Minibinder variants against a Myxococcota acyl-CoA thioesterase

The target was an acyl-CoA thioesterase from Myxococcota, possibly a single domain of it.

Target sequence: MTQIVMPMHTNGVAGVMFGGVMMQWIDVCAGVAAMRHASGAVLTASIDRLDFMSPVQVGEIVVLQAQVNYGSRTSMEVGCRVETEDMRTRTRRYVTKAYLTFVAVDDHGKPRPIPKLDLPTEDDRRRHAEAEQRRALRLRAAGRTS

Starting binder sequence: SLAEEVEELFRRAFAKLLRPVEESEKGVMTKSVFEVEGRKVVALGVLRKSGKFTLAFMIDPDEEDVKRVARELEKEV

The two are predicted to dock like this:
Amino acid sequence: MTQIVMPMHTNGVAGVMFGGVMMQWIDVCAGVAAMRHASGAVLTASIDRLDFMSPVQVGEIVVLQAQVNYGSRTSMEVGCRVETEDMRTRTRRYVTKAYLTFVAVDDHGKPRPIPKLDLPTEDDRRRHAEAEQRRALRLRAAGRTS
Amino acid sequence: SLAEEVEELFRRAFAKLLRPVEESEKGVMTKSVFEVEGRKVVALGVLRKSGKFTLAFMIDPDEEDVKRVARELEKEV
Repeated sequence: MTQIVMPMHTNGVAGVMFGGVMMQWIDVCAGVAAMRHASGAVLTASIDRLDFMSPVQVGEIVVLQAQVNYGSRTSMEVGCRVETEDMRTRTRRYVTKAYLTFVAVDDHGKPRPIPKLDLPTEDDRRRHAEAEQRRALRLRAAGRTS
Repeated sequence: SLAEEVEELFRRAFAKLLRPVEESEKGVMTKSVFEVEGRKVVALGVLRKSGKFTLAFMIDPDEEDVKRVARELEKEV
């Protein structure tokens, strides 16, 4: 099992958090959701391109929400939404949405099968369909479809 | 149980980063406190039974802010 240890770093200018630190926390948050689904170790295979719409400010809480959108035989897509909340005003603002691909691995680091993803709600089915579209685009860009 | 499952996942991947502190009918709450470069960081999480994970982290928060955020996360669960 891989242990992830991520140092928290704020540049010395009023504690503004930069995108690199944010990407580490996105990977951690999405990784928990992936490991929960896979019931075991996972490896991050890719992260779709991210654009941060606004920087995180001093005095803000960073809120990340992750869930598995799509699963295949050994891999899954996890979406992670990032917002901030000003601790004084409680105003929430959107920062980004990330899509990550994880591969479940066994004790030898080789890909292993994962459980089927349960899609009980219409929102689950919508997220799954959208993730299928993103996966198809990734495979086409990589030349993995005929 | 859900709490035991979450603790095992955290032990394997995120030892000491996120620890289960409470299990309820809606999910498992987690809390981690650590220091980075002299700043206290508090990370609060809720792993819902649906598998959705919400993580909120705060830099140098006071005690009342931590309690408020924990209560708000419980409402989402």

Every structure and binding outcome described here was predicted by computation, and none was measured.

1. The first variant changed the binder from L to A at position 9 and K to I at position 52. L9, in the first helix, had rested against target M35, and K52, in the third strand, against target Q65 and Q67. The variant outperformed the starting design in silico and became the reference. A9 made no steady contact, while I52 kept both glutamines. The binder shifted, and its T54 gained a hydrogen bond to target Q65. Isoleucine's preference for strands or the smaller helix residue may have helped.

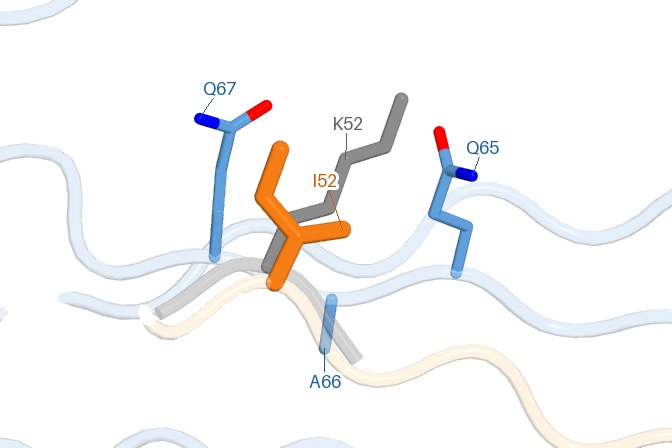
K to I at position 52 beside target Q65 and Q67, with the old side chain gray, the new one orange and target residues blue. Only one of the repeated predictions is pictured each time, with dashes for its possible hydrogen bonds; a bond that most other predictions lack is treated as absent in the text.

2. The mutation A to L at position 43 enlarged a second-strand residue that touched target W25. It was predicted to be neutral, and the reference stood. Leucine also met W25, but the binder moved and its F34 lost that tryptophan, so the added bulk may simply have traded one hydrophobic contact for another.

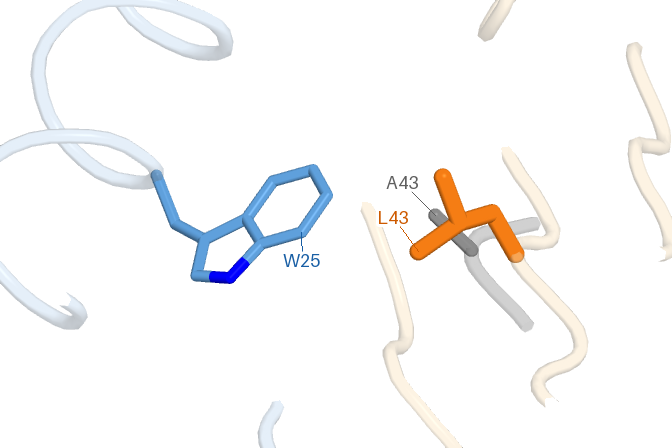
A to L at position 43, shown with target W25.

3. Two third-strand mutations came together, A to L at position 56 and F to Y at position 57. A56 had only grazed target I61, V62 and V63; F57 had packed against target W25, V62 and L64. The pair was predicted to bind worse and was dropped. L56 reached I61 and V63, while Y57 kept its backbone hydrogen bond to V62 but stopped packing there. A hydroxyl may be costly in such nonpolar surroundings, although the leucine could also have been responsible.

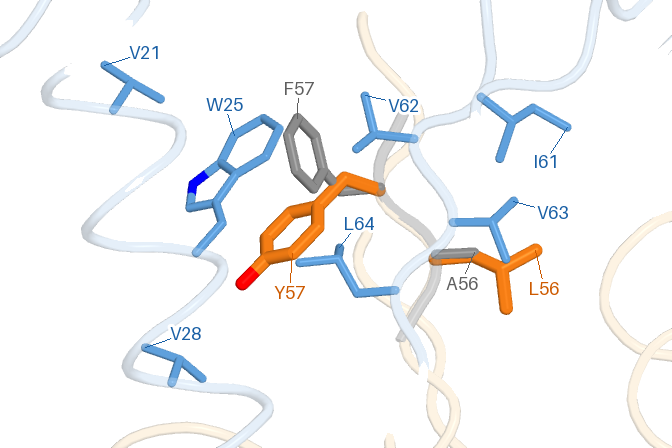
A to L at position 56 and F to Y at position 57, with target W25 and I61 through L64.

4. This variant combined E to N at position 37, in a loop, with D to T at position 65, in the second helix. E37 had brushed target M17, and D65 had leaned on target M87. Predicted binding was essentially unchanged, so neither was kept. N37 had no lasting partner, and T65 still met M87, suggesting that neither negative charge was essential.

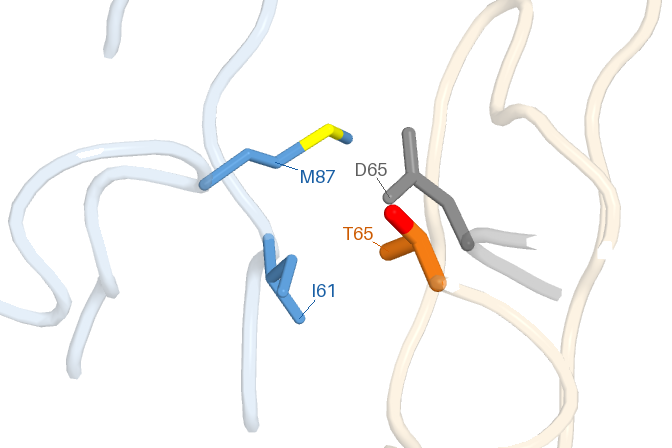
D to T at position 65, near target I61 and M87.

5. Next came A to G at position 13 and F to I at position 57. A13, in the first helix, had no stable target contact, whereas F57 lay against target W25, V62 and L64. The combination was predicted to stabilize the complex and became the reference. G13 remained free of the target, and I57 retained W25, L64 and the backbone bond to V62. As the binder resettled, its F14 reached target M35 and its L17 reached target V28. A compact, branched hydrophobe may suit this strand position, but its effect was not isolated.

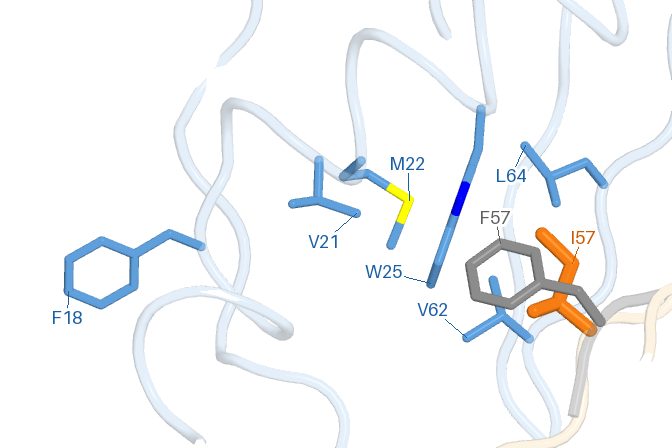
F to I at position 57, among target residues including W25, V62 and L64.

6. The third strand received G to D at position 51 and I to D at position 57. G51 had lightly touched target A33, R36 and A66, and I57 had covered target W25 and L64. The variant was predicted to be strongly deleterious and was discarded. No reliable bound arrangement emerged, so new contacts could not be assigned. Burying a carboxylate against hydrophobic residues is generally expensive, and losing the glycine may have added to the cost.

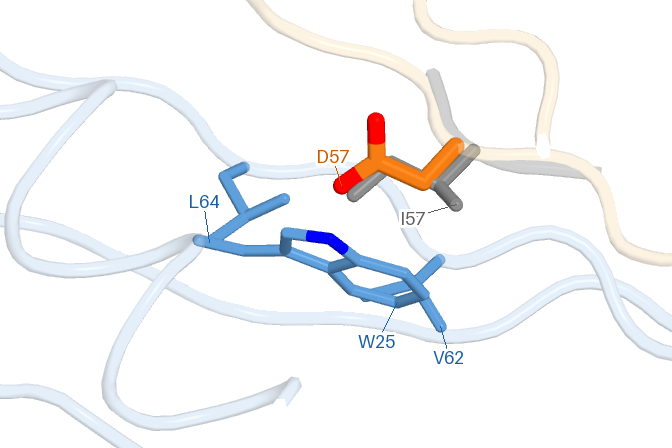
I to D at position 57, with target W25, V62 and L64.

7. A single mutation, F to G at position 53, removed a third-strand ring that sat on target C29 and V32. Binding was predicted to be far worse, and phenylalanine stayed. Glycine preserved the backbone hydrogen bond to target A66, but the side-chain packing vanished and the binder shifted. Strand pairing apparently could not substitute for covering this hydrophobic patch, and glycine may also have loosened the strand.

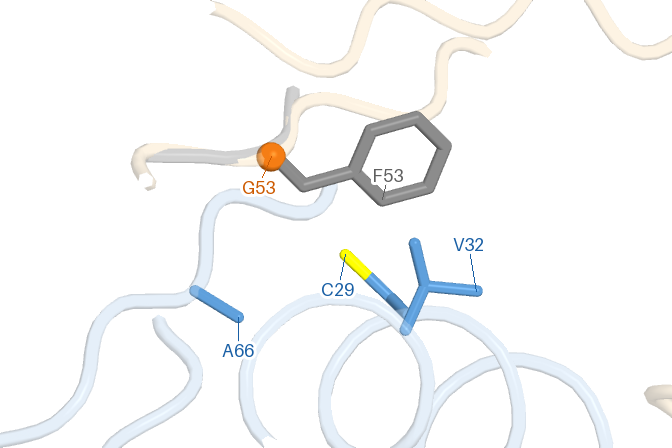
F to G at position 53, with target C29, V32 and A66.

8. Further along that strand, T to L at position 54 was paired with L to I at position 55. T54 had hydrogen-bonded to target Q65, and L55 had contacted target C29 and L64. This variant underperformed the reference in silico and was set aside. L54 exchanged the hydrogen bond for contact with target V63. I55 kept C29 and its backbone bond to L64 but no longer packed against that leucine. Either the missing polar bond or the altered branching could explain the decline.

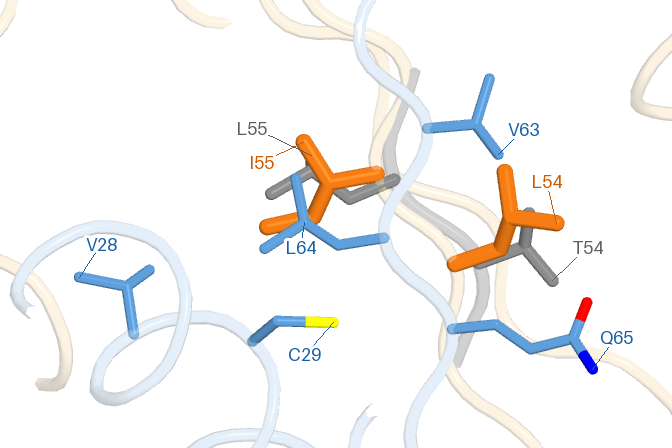
T to L at position 54 and L to I at position 55, with target C29, V63, L64 and Q65.

9. The mutations F to Y at position 53 and L to K at position 55 altered two residues that shared target C29. F53 also touched target V32, and L55 target L64. Together they were predicted to destabilize the complex severely, leaving the reference in place. Y53 reproduced the phenylalanine's contacts, whereas K55 kept L64 but lost C29. A charge in this nonpolar patch was the likelier cause, though the tyrosine hydroxyl could have contributed.

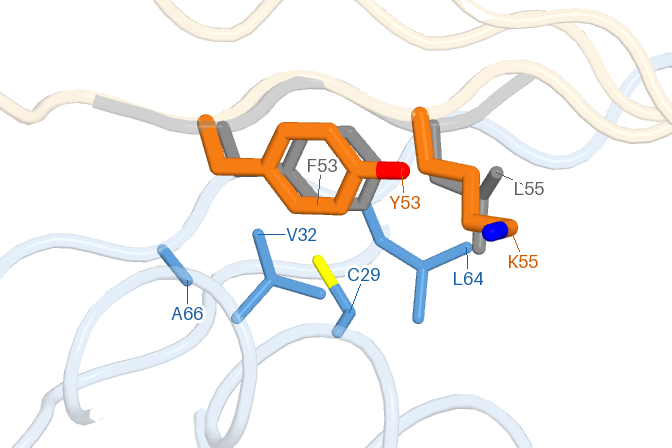
F to Y at position 53 and L to K at position 55, with target C29, V32, L64 and A66.

10. Here G to F at position 51 accompanied I to L at position 57. The glycine had skimmed target A33, R36 and A66, and the isoleucine had lain on target W25 and L64. The variant underperformed by a wide margin in silico and was not retained. F51 made only glancing contacts, while L57 kept the earlier partners and added packing against target V62. The contacts did not explain the loss. Position 51 may need a backbone shape that glycine adopts most easily.

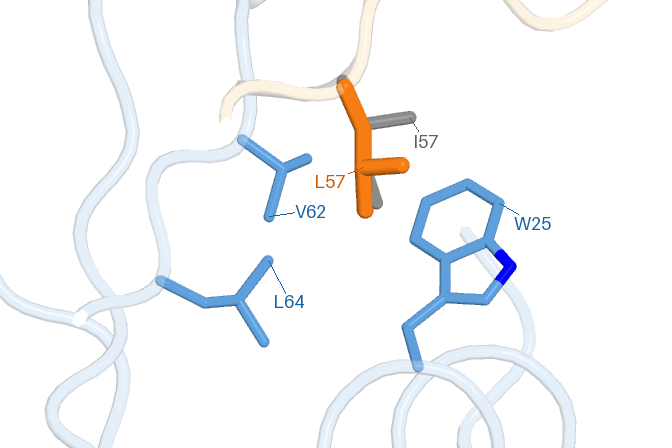
I to L at position 57, beside target W25, V62 and L64.

11. The second strand and the following loop received R to V at position 48 and K to M at position 49. R48 had marginal contact with target R36 and Q65, and the backbone of K49 hydrogen-bonded to R36. The predicted effect was neutral, and the reference was unchanged. V48 had no persistent contact, and M49 kept the hydrogen bond, as expected for an interaction made by the main chain.

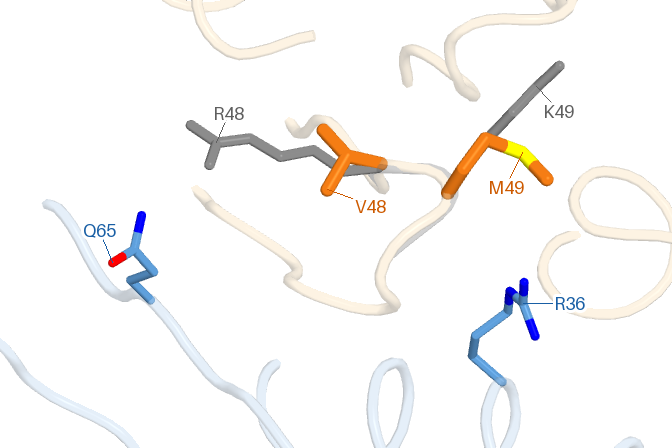
R to V at position 48 and K to M at position 49, with target R36 and Q65.

12. Another variant joined L to T at position 18 with G to W at position 51. L18, in a loop, had rested on target V32, while G51 lay just within reach of target A33, R36 and A66. The pair was predicted to be deleterious and was rejected. T18 lost V32, and W51 only brushed target A66 and Q67 as the binder moved. Reduced hydrophobic cover, replacement of the glycine, or both may have been responsible.

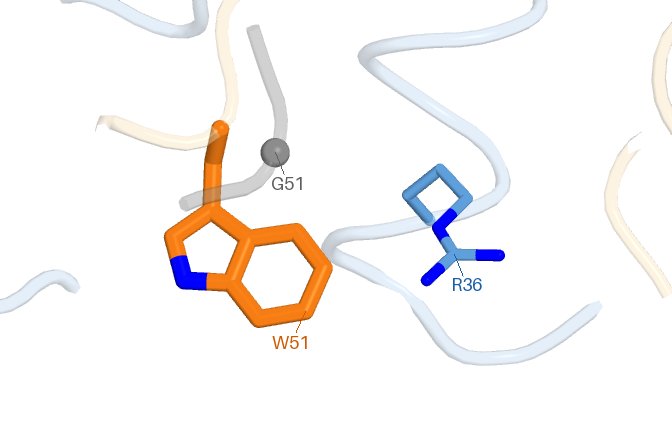
G to W at position 51, shown with target R36.

13. The mutation F to G at position 14 removed a side chain just beyond the first helix that had contacted target V28 and M35. It was predicted to be beneficial, and this variant became the reference. G14 made no steady contact, but the binder repositioned, bringing its E5, V6 and A9 onto target M35, V32 and V28, respectively. Some contacts were lost, including binder L17 with V28. The ring may have kept the helix from settling along the target.

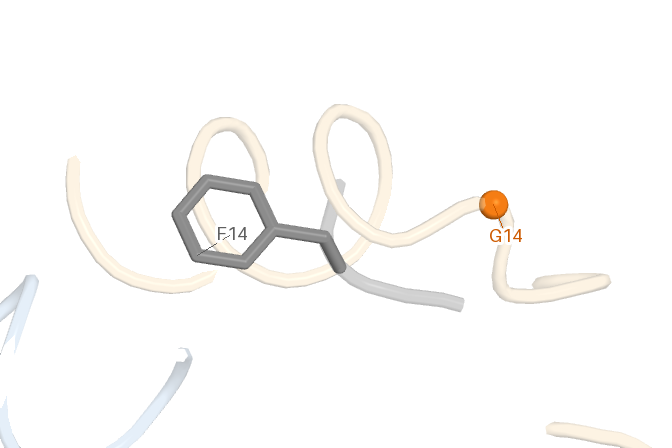
F to G at position 14, with the earlier binder overlaid on the new pose and no target residue near enough to draw.

14. In the third strand, A to R at position 56 replaced a residue that scarcely reached target I61 and V62. The variant performed like the reference in silico and was not adopted. R56 packed against target I61 and V63 but also approached target R92. Repulsion between the positive charges may have offset the added packing.

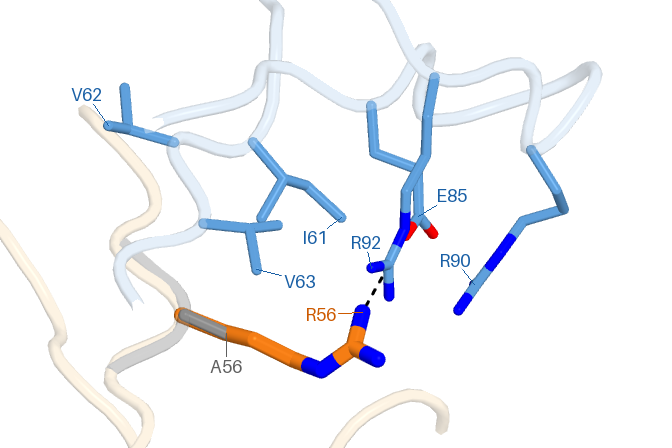
A to R at position 56, with target residues including I61, V63 and R92.

15. The mutations A to Y at position 9 and E to H at position 37 were made together. Binder A9 had touched target V28, and binder E37 target H9. They were predicted to be neutral and were not carried forward. Y9 spread across target V28, G31, M35 and V42, and H37 met target V16. However, binder R12 lost its salt bridge to target D27 and binder V6 left target V32, so gains and losses plausibly cancelled.

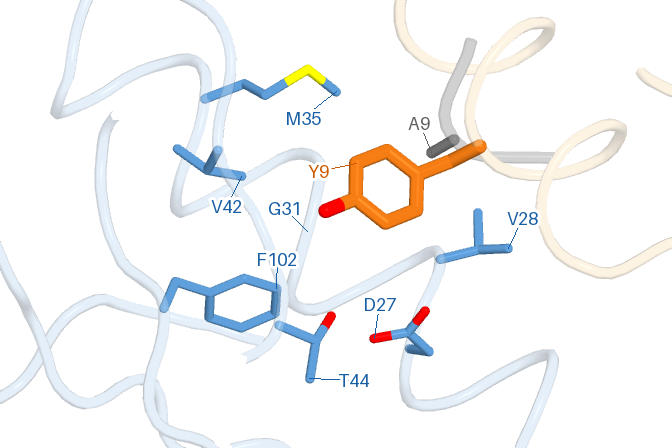
A to Y at position 9, with target residues including V28, G31, M35 and V42.

16. Two starting residues were restored by G to A at position 13 and I to K at position 52. G13 had grazed target Q24, and I52 had rested on target Q67. Predicted binding stayed about level, and the reference held. A13 packed against Q24 and formed a backbone hydrogen bond to it, while K52 contacted target Q65 and Q67. This hinted that the gains in variants 1 and 5 owed more to positions 9 and 57, although the surrounding sequence had since changed.

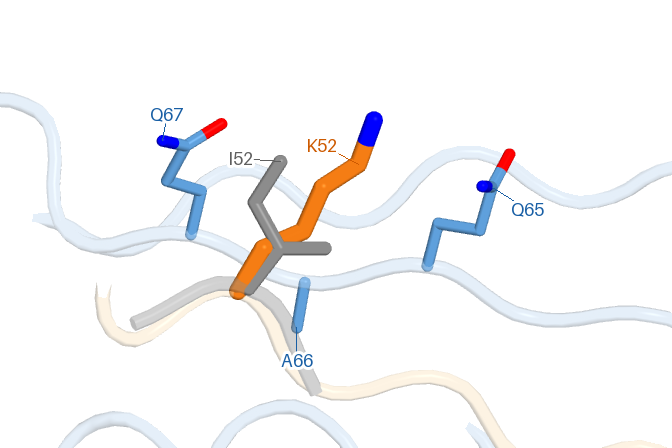
I to K at position 52, with target Q65, A66 and Q67.

The best design was variant 13, which was predicted to bind far better than the start, with a confidently modelled interface. It carried L to A at position 9, A to G at position 13, F to G at position 14, K to I at position 52 and F to I at position 57.

Final binder sequence: SLAEEVEEAFRRGGAKLLRPVEESEKGVMTKSVFEVEGRKVVALGVLRKSGIFTLAIMIDPDEEDVKRVARELEKEV

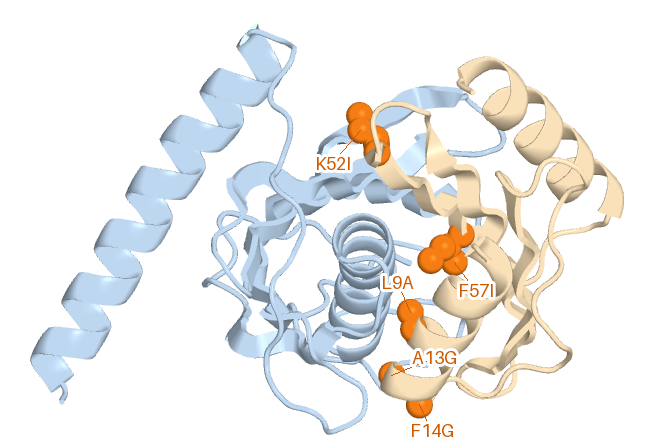
The final complex, with the target pale blue, the binder pale orange and side chains that differ from the start as orange spheres.

Overall, the predictions favored a binder whose third strand paired with the target, through backbone hydrogen bonds from positions 53, 55 and 57 to target A66, L64 and V62. The preferred side chains there were hydrophobic: phenylalanine at 53 over target C29 and V32, leucine at 55 against target C29 and L64, and isoleucine at 57 against target W25 and L64. Removing the ring at 53 was strongly disfavored. So were variants with a charge at 55 or 57, and every variant replacing binder G51 fared worse, although each of these carried a second mutation.

Beside the strand, the predictions favored a first helix lying along target V28, V32 and M35, with glycine rather than phenylalanine at position 14. In that arrangement binder E5 and R12 formed salt bridges with target R36 and D27. Binder positions 37, 48, 49, 52 and 65 tolerated substitution, and larger residues at 9, 43 and 56 brought no predicted advantage, even where they touched more of the target.